The target is the bacterial ribonuclease P protein component.

Target sequence: MLTHRHRFHGHGSLRYLYQNGDAVRSRLMTVKYIANPRRKHSRFAVVISKKVLKSAVRRNRVRRRVYEVIRAELPMLKDNHDIALIIVTADFLHMEYKSIQNEVKRLFSQANLYK

Starting minibinder: HFYSNKRGYELGYEIENMASDIIDEAGDKSEKIIKKAISIVKSFDKEMSKSGVDPEKVYEESSKKLKNLREELKKLLAQ

Predicted complex (target, then binder):
């Protein structure tokens, strides 16, 4: 789990990000992102709907695995961004950690989110 | 009833930035203040999701709580 400064705590900023942010996409997920000069630290959300995974336990498992990848990448990532990773497939349940890591890293690179 | 349009989201963005300022400034020094800031944002979201709410009234109530919480933080940091 990320520390509080790197997490969203409400729906307003996420809605703003959805409405105003840029996107990069793959078969596995969409990354929405926007520069936020008001924030010193980047904030991340991992979003997965019941339509993708009905089980709340499994949704939380996918979230934890993706948050672990984000935590490992934090030192190399830009600050001052709001970022949402929208999971669009259940395939994440069966993927090895390295595969999840490579996909997240590829999309973050495509979005120019690395320092 | 629906949100009063985009206004609720604009105000929510502002409330969340106010709370985030408190969270950033509190850092490792007060988990209690951090949890209070998060609770205020969650309460804001609850009220703003209700049909027929006055978004300005919800904003004023949450903003006042966050301003008071920031004063609490300032006193803590001055110790």
């Amino acid at each position: 789990m990320l520390t509080h400064r790197h997490r969203f705590h409400g729906h307003g900023s996420l809605r703003y990000l959805y409405q105003n942010g840029d996107a990069v996409r793959s078969r596995l997920m969409t990354v929405k992102y926007i520069a936020n000069p008001r924030r010193k630290h980047s904030r991340f959300a991992v979003v997965i709907s019941k339509k993708v995974l009905k089980s709340a336990v499994r949704r939380n498992r996918v979230r934890r695995r993706v948050y672990e990848v984000i935590r490992a990448e934090l030192p190399m990532l830009k600050d001052n961004h709001d970022i949402a990773l929208i999971i669009v497939t259940a395939d994440f349940l069966h993927m090895e950690y390295k595969s999840i890591q490579n996909e997240v890293k590829r999309l973050f690179s495509q979005a120019n989110l690395y320092k | 009833h629906f949100y009063s349009n985009k206004r609720g989201y604009e105000l929510g963005y502002e409330i969340e930035n106010m709370a985030s300022d408190i969270i950033d400034e509190a850092g490792d020094k007060s988990e209690k203040i951090i949890k209070k800031a998060i609770s205020i944002v969650k309460s804001f979201d609850k009220e703003m999701s209700k049909s027929g709410v006055d978004p300005e009234k919800v904003y004023e109530e949450s903003s006042k709580k966050l301003k008071n919480l920031r004063e609490e933080l300032k006193k803590l940091l001055a110790q």

All structures and shifts in binding described here come from computation, and none has been checked by experiment.

What does Asp24Tyr do in the binder's first helix? Predicted affinity decreases sharply. Asp24 forms a salt bridge with the target's Arg39, whereas tyrosine lies against the target's Arg5 and His41, with a backbone hydrogen bond to Arg5. These new contacts apparently cannot replace the charge pair, and the starting design remains the parent.

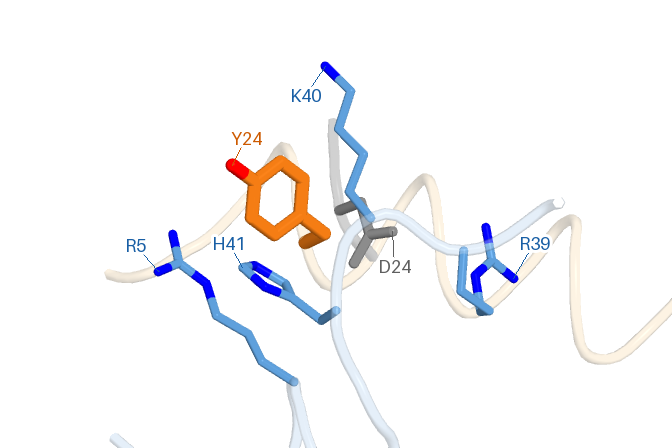
Asp24Tyr, with the old side chain gray, the new one orange, and target residues Arg5, Arg39, Lys40 and His41 blue. The close-ups each come from a single predicted structure, whose polar contacts are dashed; a bond that most other predictions lack is treated as absent in the text.

How does Asp24Gln fare at the same spot? The modelled interaction gets weaker. Glutamine touches the target's His41 but forms no salt bridge with Arg39. Both an aromatic ring and a polar amide fall short here, which suggests that the negative charge matters.

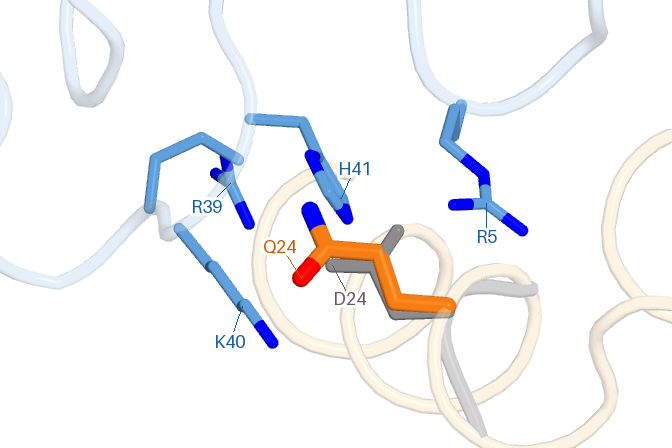
Asp24Gln beside target residues Arg5, Arg39, Lys40 and His41.

What about Glu16Thr+Asp24Phe, both in the first helix? The pair is predicted to be very harmful. Glu16 hydrogen-bonds to the target backbone at His11, Gly12 and Ser13, and the shorter threonine loses these bonds while keeping one to the Ser13 side chain. Phe24 trades the Arg39 salt bridge for contact with the target's Arg5 and His41. Either change could account for the drop.

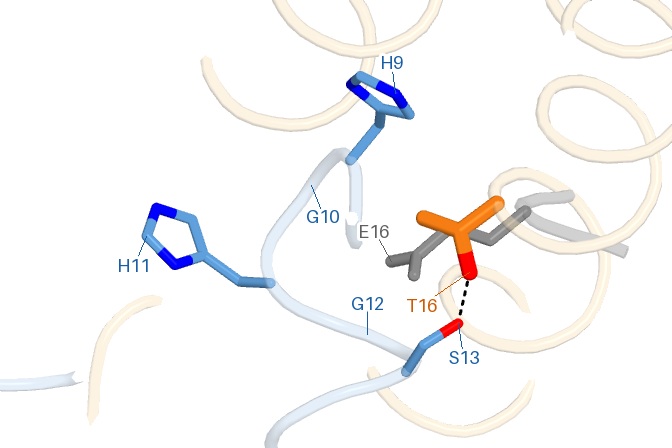
Glu16Thr and the target stretch from His9 to Ser13.

How does the first helix take Asn17Tyr? Predicted affinity decreases. Tyrosine still rests against the target's Arg38 but gives up asparagine's hydrogen bonds to Arg39. Nearby, binder Ser20 loses its bond to target Arg43, and binder Asp21 its salt bridge with Arg39, so the ring may be disturbing a wider polar network.

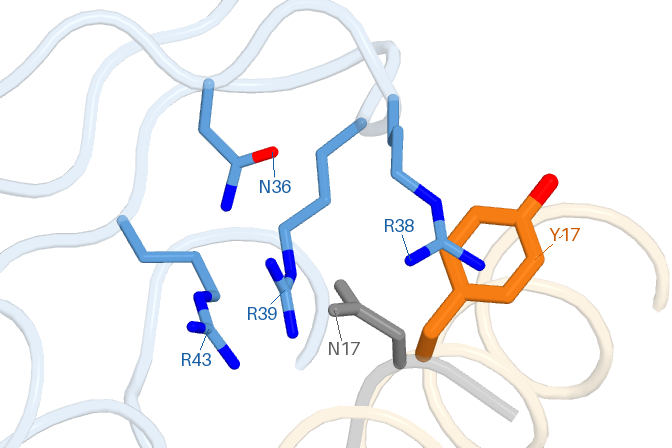
Asn17Tyr among target residues Asn36, Arg38, Arg39 and Arg43.

What happens with Tyr9Trp, early in the first helix? The modelled interaction gets stronger. Tyrosine contacts only Arg15 on the target, while the larger indole also reaches Gly12, Tyr16 and Gln19. The binder's Phe2 joins the interface too. This broader packing seems to outweigh the loss of some bonds between binder Glu16 and the target backbone, and the design becomes the parent.

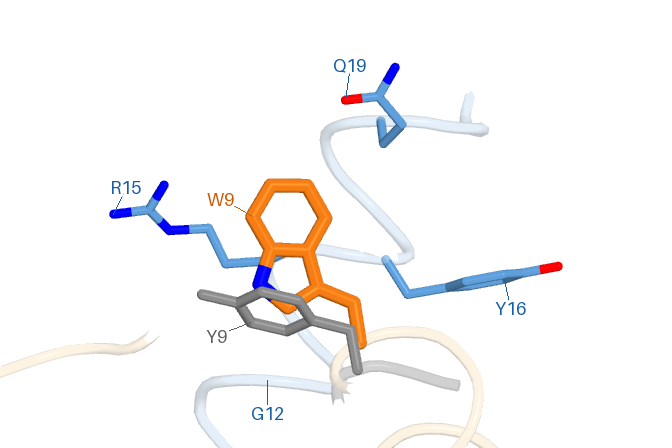
Tyr9Trp with target residues Gly12, Arg15, Tyr16 and Gln19.

What does Val41Leu do in the binder's second helix? Predicted affinity decreases steeply. Both side chains sit against the target's His9, so the local contacts do not explain the result. Farther away, binder Trp9 loses touch with target Tyr16, hinting that the extra bulk alters how the binder sits.

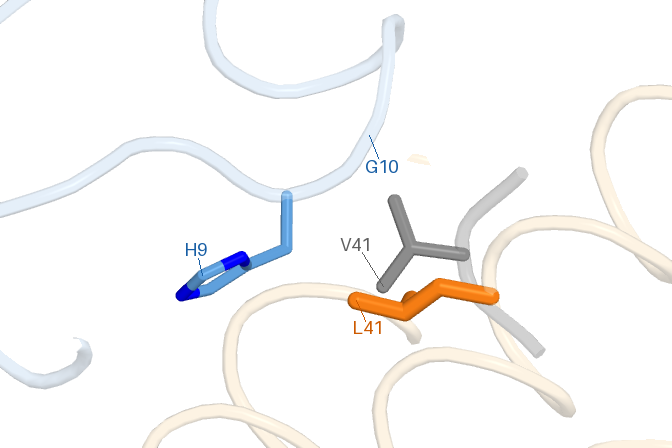
Val41Leu next to the target's His9 and Gly10.

Where does Asn17Leu+Asp24Gly lead? It is predicted to be very harmful, and the binder can no longer be placed reliably on the target. In the parent, Asn17 hydrogen-bonds to target Asn36 and Arg43, and Asp24 pairs with Arg39. Neither replacement offers that side-chain chemistry, and glycine may also loosen the first helix.

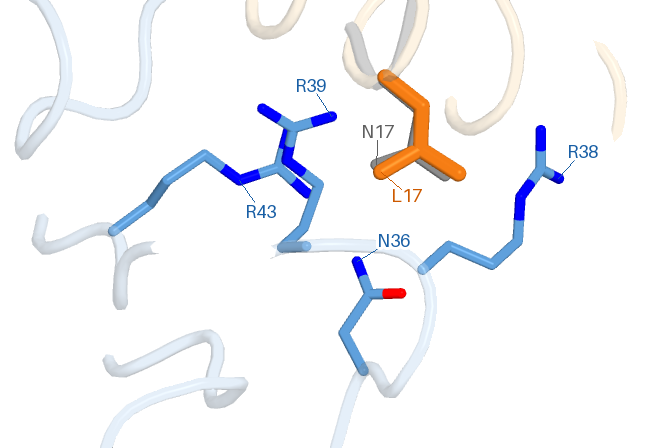
Asn17Leu overlaid on the parent's pose, with target residues Asn36, Arg38, Arg39 and Arg43.

And Glu16Leu+Asp24Asn? The modelled interaction gets much weaker, with no dependable bound arrangement to inspect. The parent's Glu16 hydrogen-bonds to the target's His9, Gly10 and Ser13, which a leucine side chain cannot do. Asparagine keeps the shape of Asp24 but lacks its charge. Removing both acids plausibly suits this basic surface poorly.

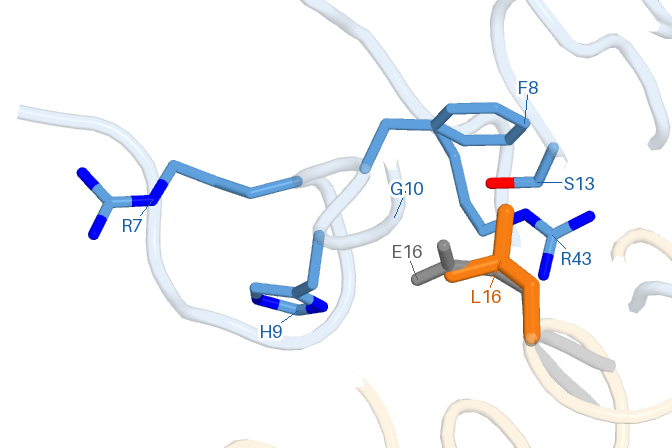
Glu16Leu overlaid on the parent's pose, near target residues Phe8, His9, Gly10, Ser13 and Arg43.

How does Trp9Leu compare with the parent? Predicted affinity decreases. Leucine keeps contact with the target's Arg15 and Gln19 but no longer reaches Gly12 or Tyr16. Being hydrophobic seems insufficient at this position, where a broad, flat ring can cover more of the target helix.

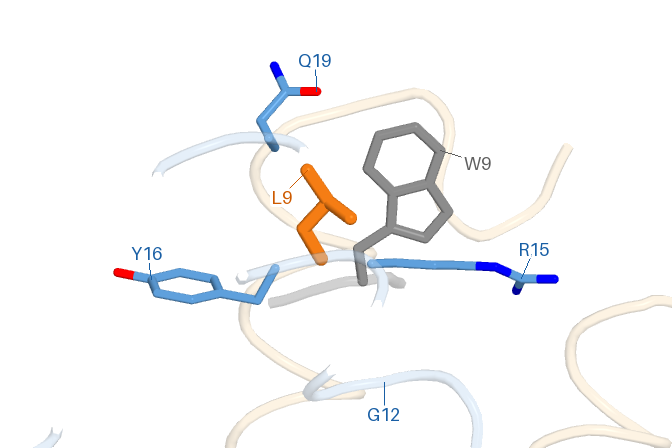
Trp9Leu with target residues Gly12, Arg15, Tyr16 and Gln19.

What is the effect of Lys6Asn, near the start of the first helix? The change is predicted to be harmful. The long lysine side chain leans on the target's Gln19, while asparagine finds no lasting partner, perhaps because it is too short. Binder Phe2 also slips away from target Gly12.

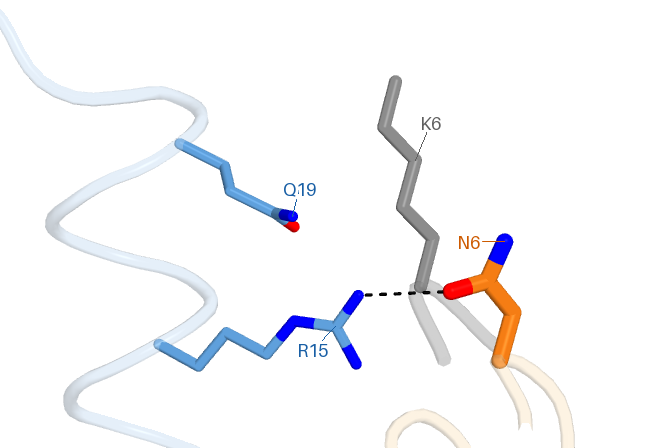
Lys6Asn near the target's Arg15 and Gln19.

What comes of Asp24Tyr+Gly27Asp, spanning the first helix and the loop after it? The modelled interaction gets weaker. Gly27 only grazes the target's Arg5, and aspartate forms a salt bridge with it. Tyr24 hydrogen-bonds to target His41, but the bridge to Arg39 is gone. The new charge pair may offset part of that loss, though Gly27Asp is not tested alone.

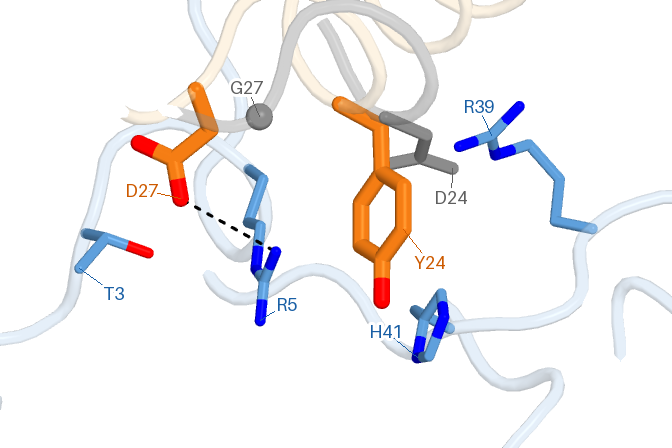
Asp24Tyr+Gly27Asp with target residues Thr3, Arg5, Arg39 and His41.

How does Gly12Ala+Ser20Phe play out in the first helix? Predicted affinity increases. Ser20 hydrogen-bonds to the target's Arg43, whereas phenylalanine nestles among Arg5, His9, Arg39 and Arg43 and keeps the backbone bond to Arg39. Aromatic rings pair well with the flat, charged ends of arginines, which may help here. Ala12 hardly meets the target but could steady the helix. The whole binder also shifts, so the credit cannot be assigned to one change. Both join Trp9 in the new parent.

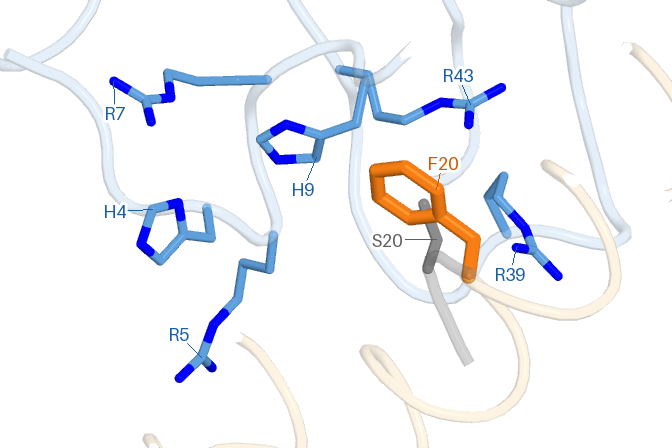
Ser20Phe among target residues Arg5, His9, Arg39 and Arg43.

What about Asp28Pro+Ile34Glu, in the connecting loop and second helix? This design's modelled interaction is far weaker. Proline removes Asp28's salt bridge with the target's Arg5. Glu34 still touches target His4, as isoleucine does, but puts a charge where a hydrophobic side chain sat. Both changes could contribute.

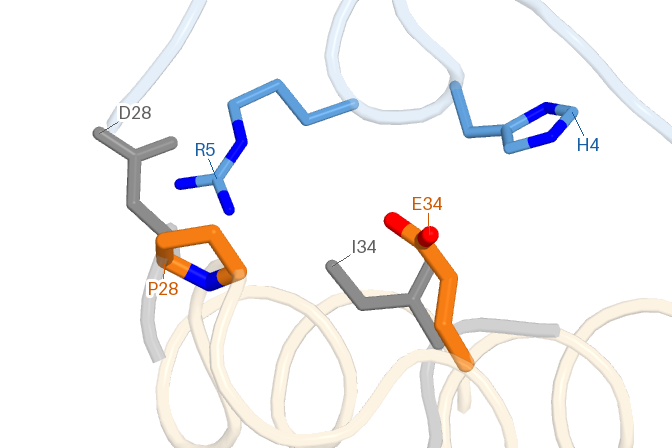
Asp28Pro+Ile34Glu beside the target's His4 and Arg5.

What does Ala12Tyr+Asp28Tyr do? Predicted affinity decreases greatly. Tyr12 reaches the target's Gly12 and Ser13, but its binder neighbour Tyr13 loses contact with target Ser13 and Tyr16, possibly through crowding. In the loop, Tyr28 gives up the salt bridge to target Arg5 and gains no stable contact in return.

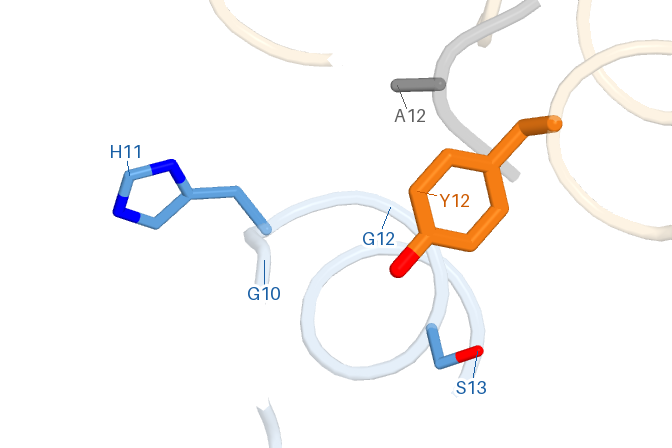
Ala12Tyr and the target stretch from Gly10 to Ser13.

How does Glu16Asp+Ile38Lys fare, with a change in each helix? It is predicted to be strongly harmful. Aspartate keeps the charge but has less reach, losing the contact with target His9 and the bond to the His11 backbone. Lys38 meets the target's His4 and His9 just as isoleucine does, yet its positive charge may be unwelcome on so basic a surface.

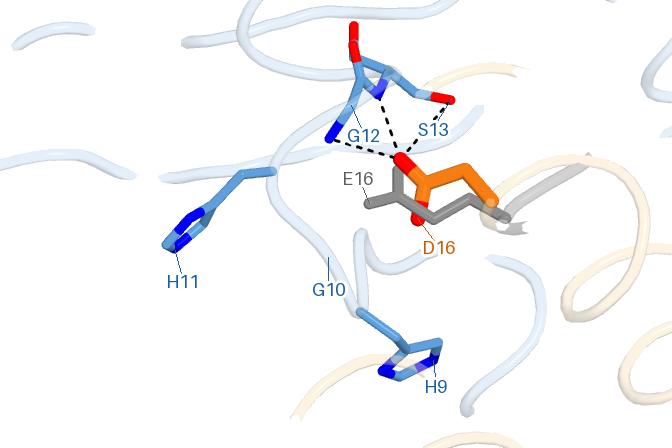
Glu16Asp and the target stretch from His9 to Ser13.

What happens with Phe20Glu? The modelled interaction gets much weaker. Glutamate gains a salt bridge with the target's Arg43 and still touches Arg39, but the ring's packing against Arg5 and His9 disappears. Even among arginines, this position seems to value aromatic bulk above an opposite charge.

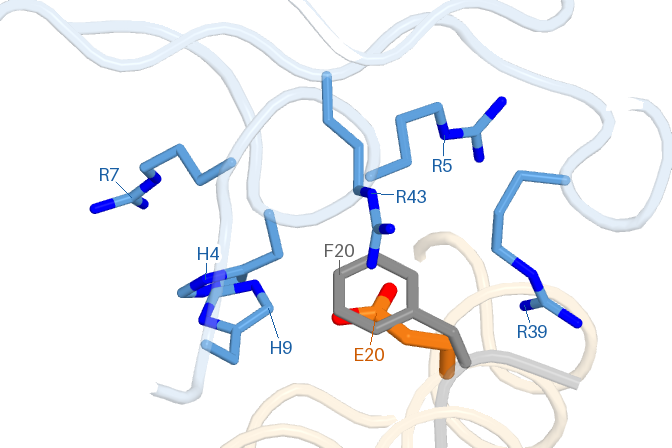
Phe20Glu among target residues Arg5, His9, Arg39 and Arg43.

Where does Lys6Gln+Trp9Tyr lead, early in the first helix? Predicted affinity increases. Lys6 has no consistent target partner in this parent, while glutamine hydrogen-bonds to Arg15. Tyr9, the starting residue, keeps contact with target Arg15 but drops tryptophan's contacts with His11 and Gly12. The new bond may explain the gain, or the shifted pose may have changed which ring fits best. Both changes are carried forward.

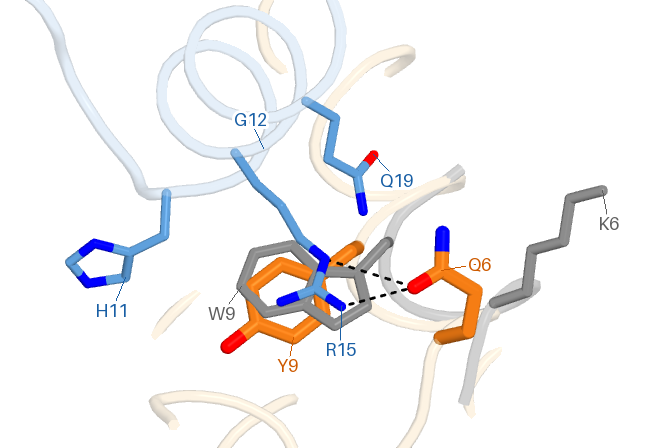
Lys6Gln+Trp9Tyr with target residues His11, Gly12, Arg15 and Gln19.

What is the effect of Asp21Glu+Asp28Trp, in the first helix and the loop? The pair is predicted to be very harmful, leaving the binder's placement uncertain. In the parent, Asp21 forms salt bridges with target Arg38 and Arg39, and Asp28 with Arg5. Tryptophan cannot form such a bridge, and the longer glutamate may misplace its charge.

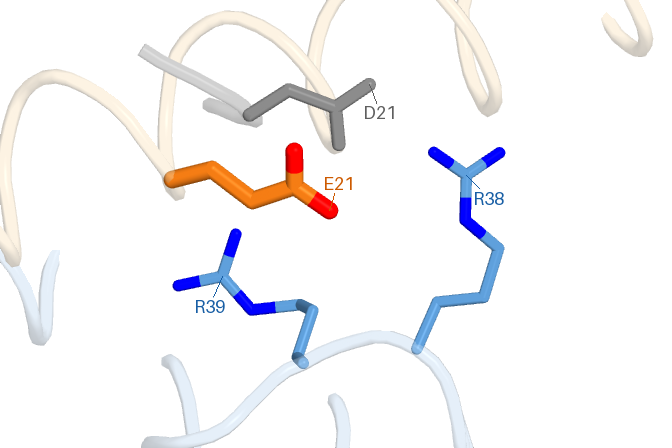
Asp21Glu beside the target's Arg38 and Arg39.

How does the first helix take Glu16Lys+Ile23Val? Predicted affinity decreases sharply, and no trustworthy complex emerges. Glu16 hydrogen-bonds to the target backbone from His11 to Ser13, and lysine reverses its charge and cannot accept such bonds. Valine shortens a side chain that rests on target Arg5. The charge reversal is the likelier cause, though it is not isolated.

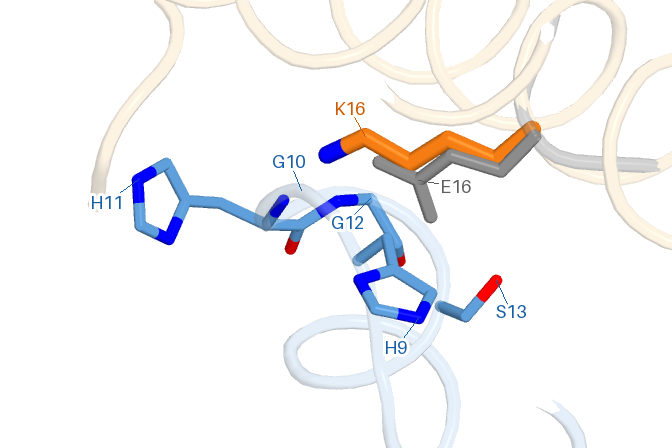
Glu16Lys overlaid on the parent's pose, with target residues His9 to Ser13.

The best design overall carries Lys6Gln+Gly12Ala+Ser20Phe, with position 9 back at its original tyrosine. Its interface is modelled with confidence, and its predicted affinity is far higher than that of the starting design.

Final sequence: HFYSNQRGYELAYEIENMAFDIIDEAGDKSEKIIKKAISIVKSFDKEMSKSGVDPEKVYEESSKKLKNLREELKKLLAQ

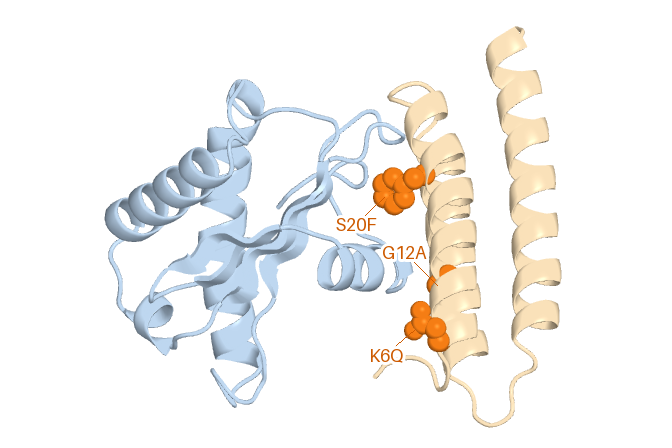
The final complex, with the target pale blue, the binder pale orange, and side chains that differ from the start as orange spheres.

The predictions favor a binder that meets this arginine-rich target with well-placed acids. Binder Asp21 and Asp24 engage the target's Arg38 and Arg39 loop, Asp28 pairs with Arg5, and Glu16 has the length to reach the target backbone from His11 to Ser13. The case is clearest for Asp24, since the other acids are only changed alongside a second residue.

They also favor aromatic rings at binder position 20, among the target's arginines and His9, and at position 9, against Arg15. The best design combines these with a long polar glutamine at 6, a small alanine at 12 and asparagine at 17, while Ile34, Ile38 and Val41 present a hydrophobic face to the target's His4 and His9.

Designs fare worse in the predictions when they remove or resize those acids, put tyrosine at 12 or 17, enlarge Val41, or bring charge to that hydrophobic face, although several of these lessons rest on paired changes. An extra salt bridge is no sure gain either, particularly when it costs the ring at position 20.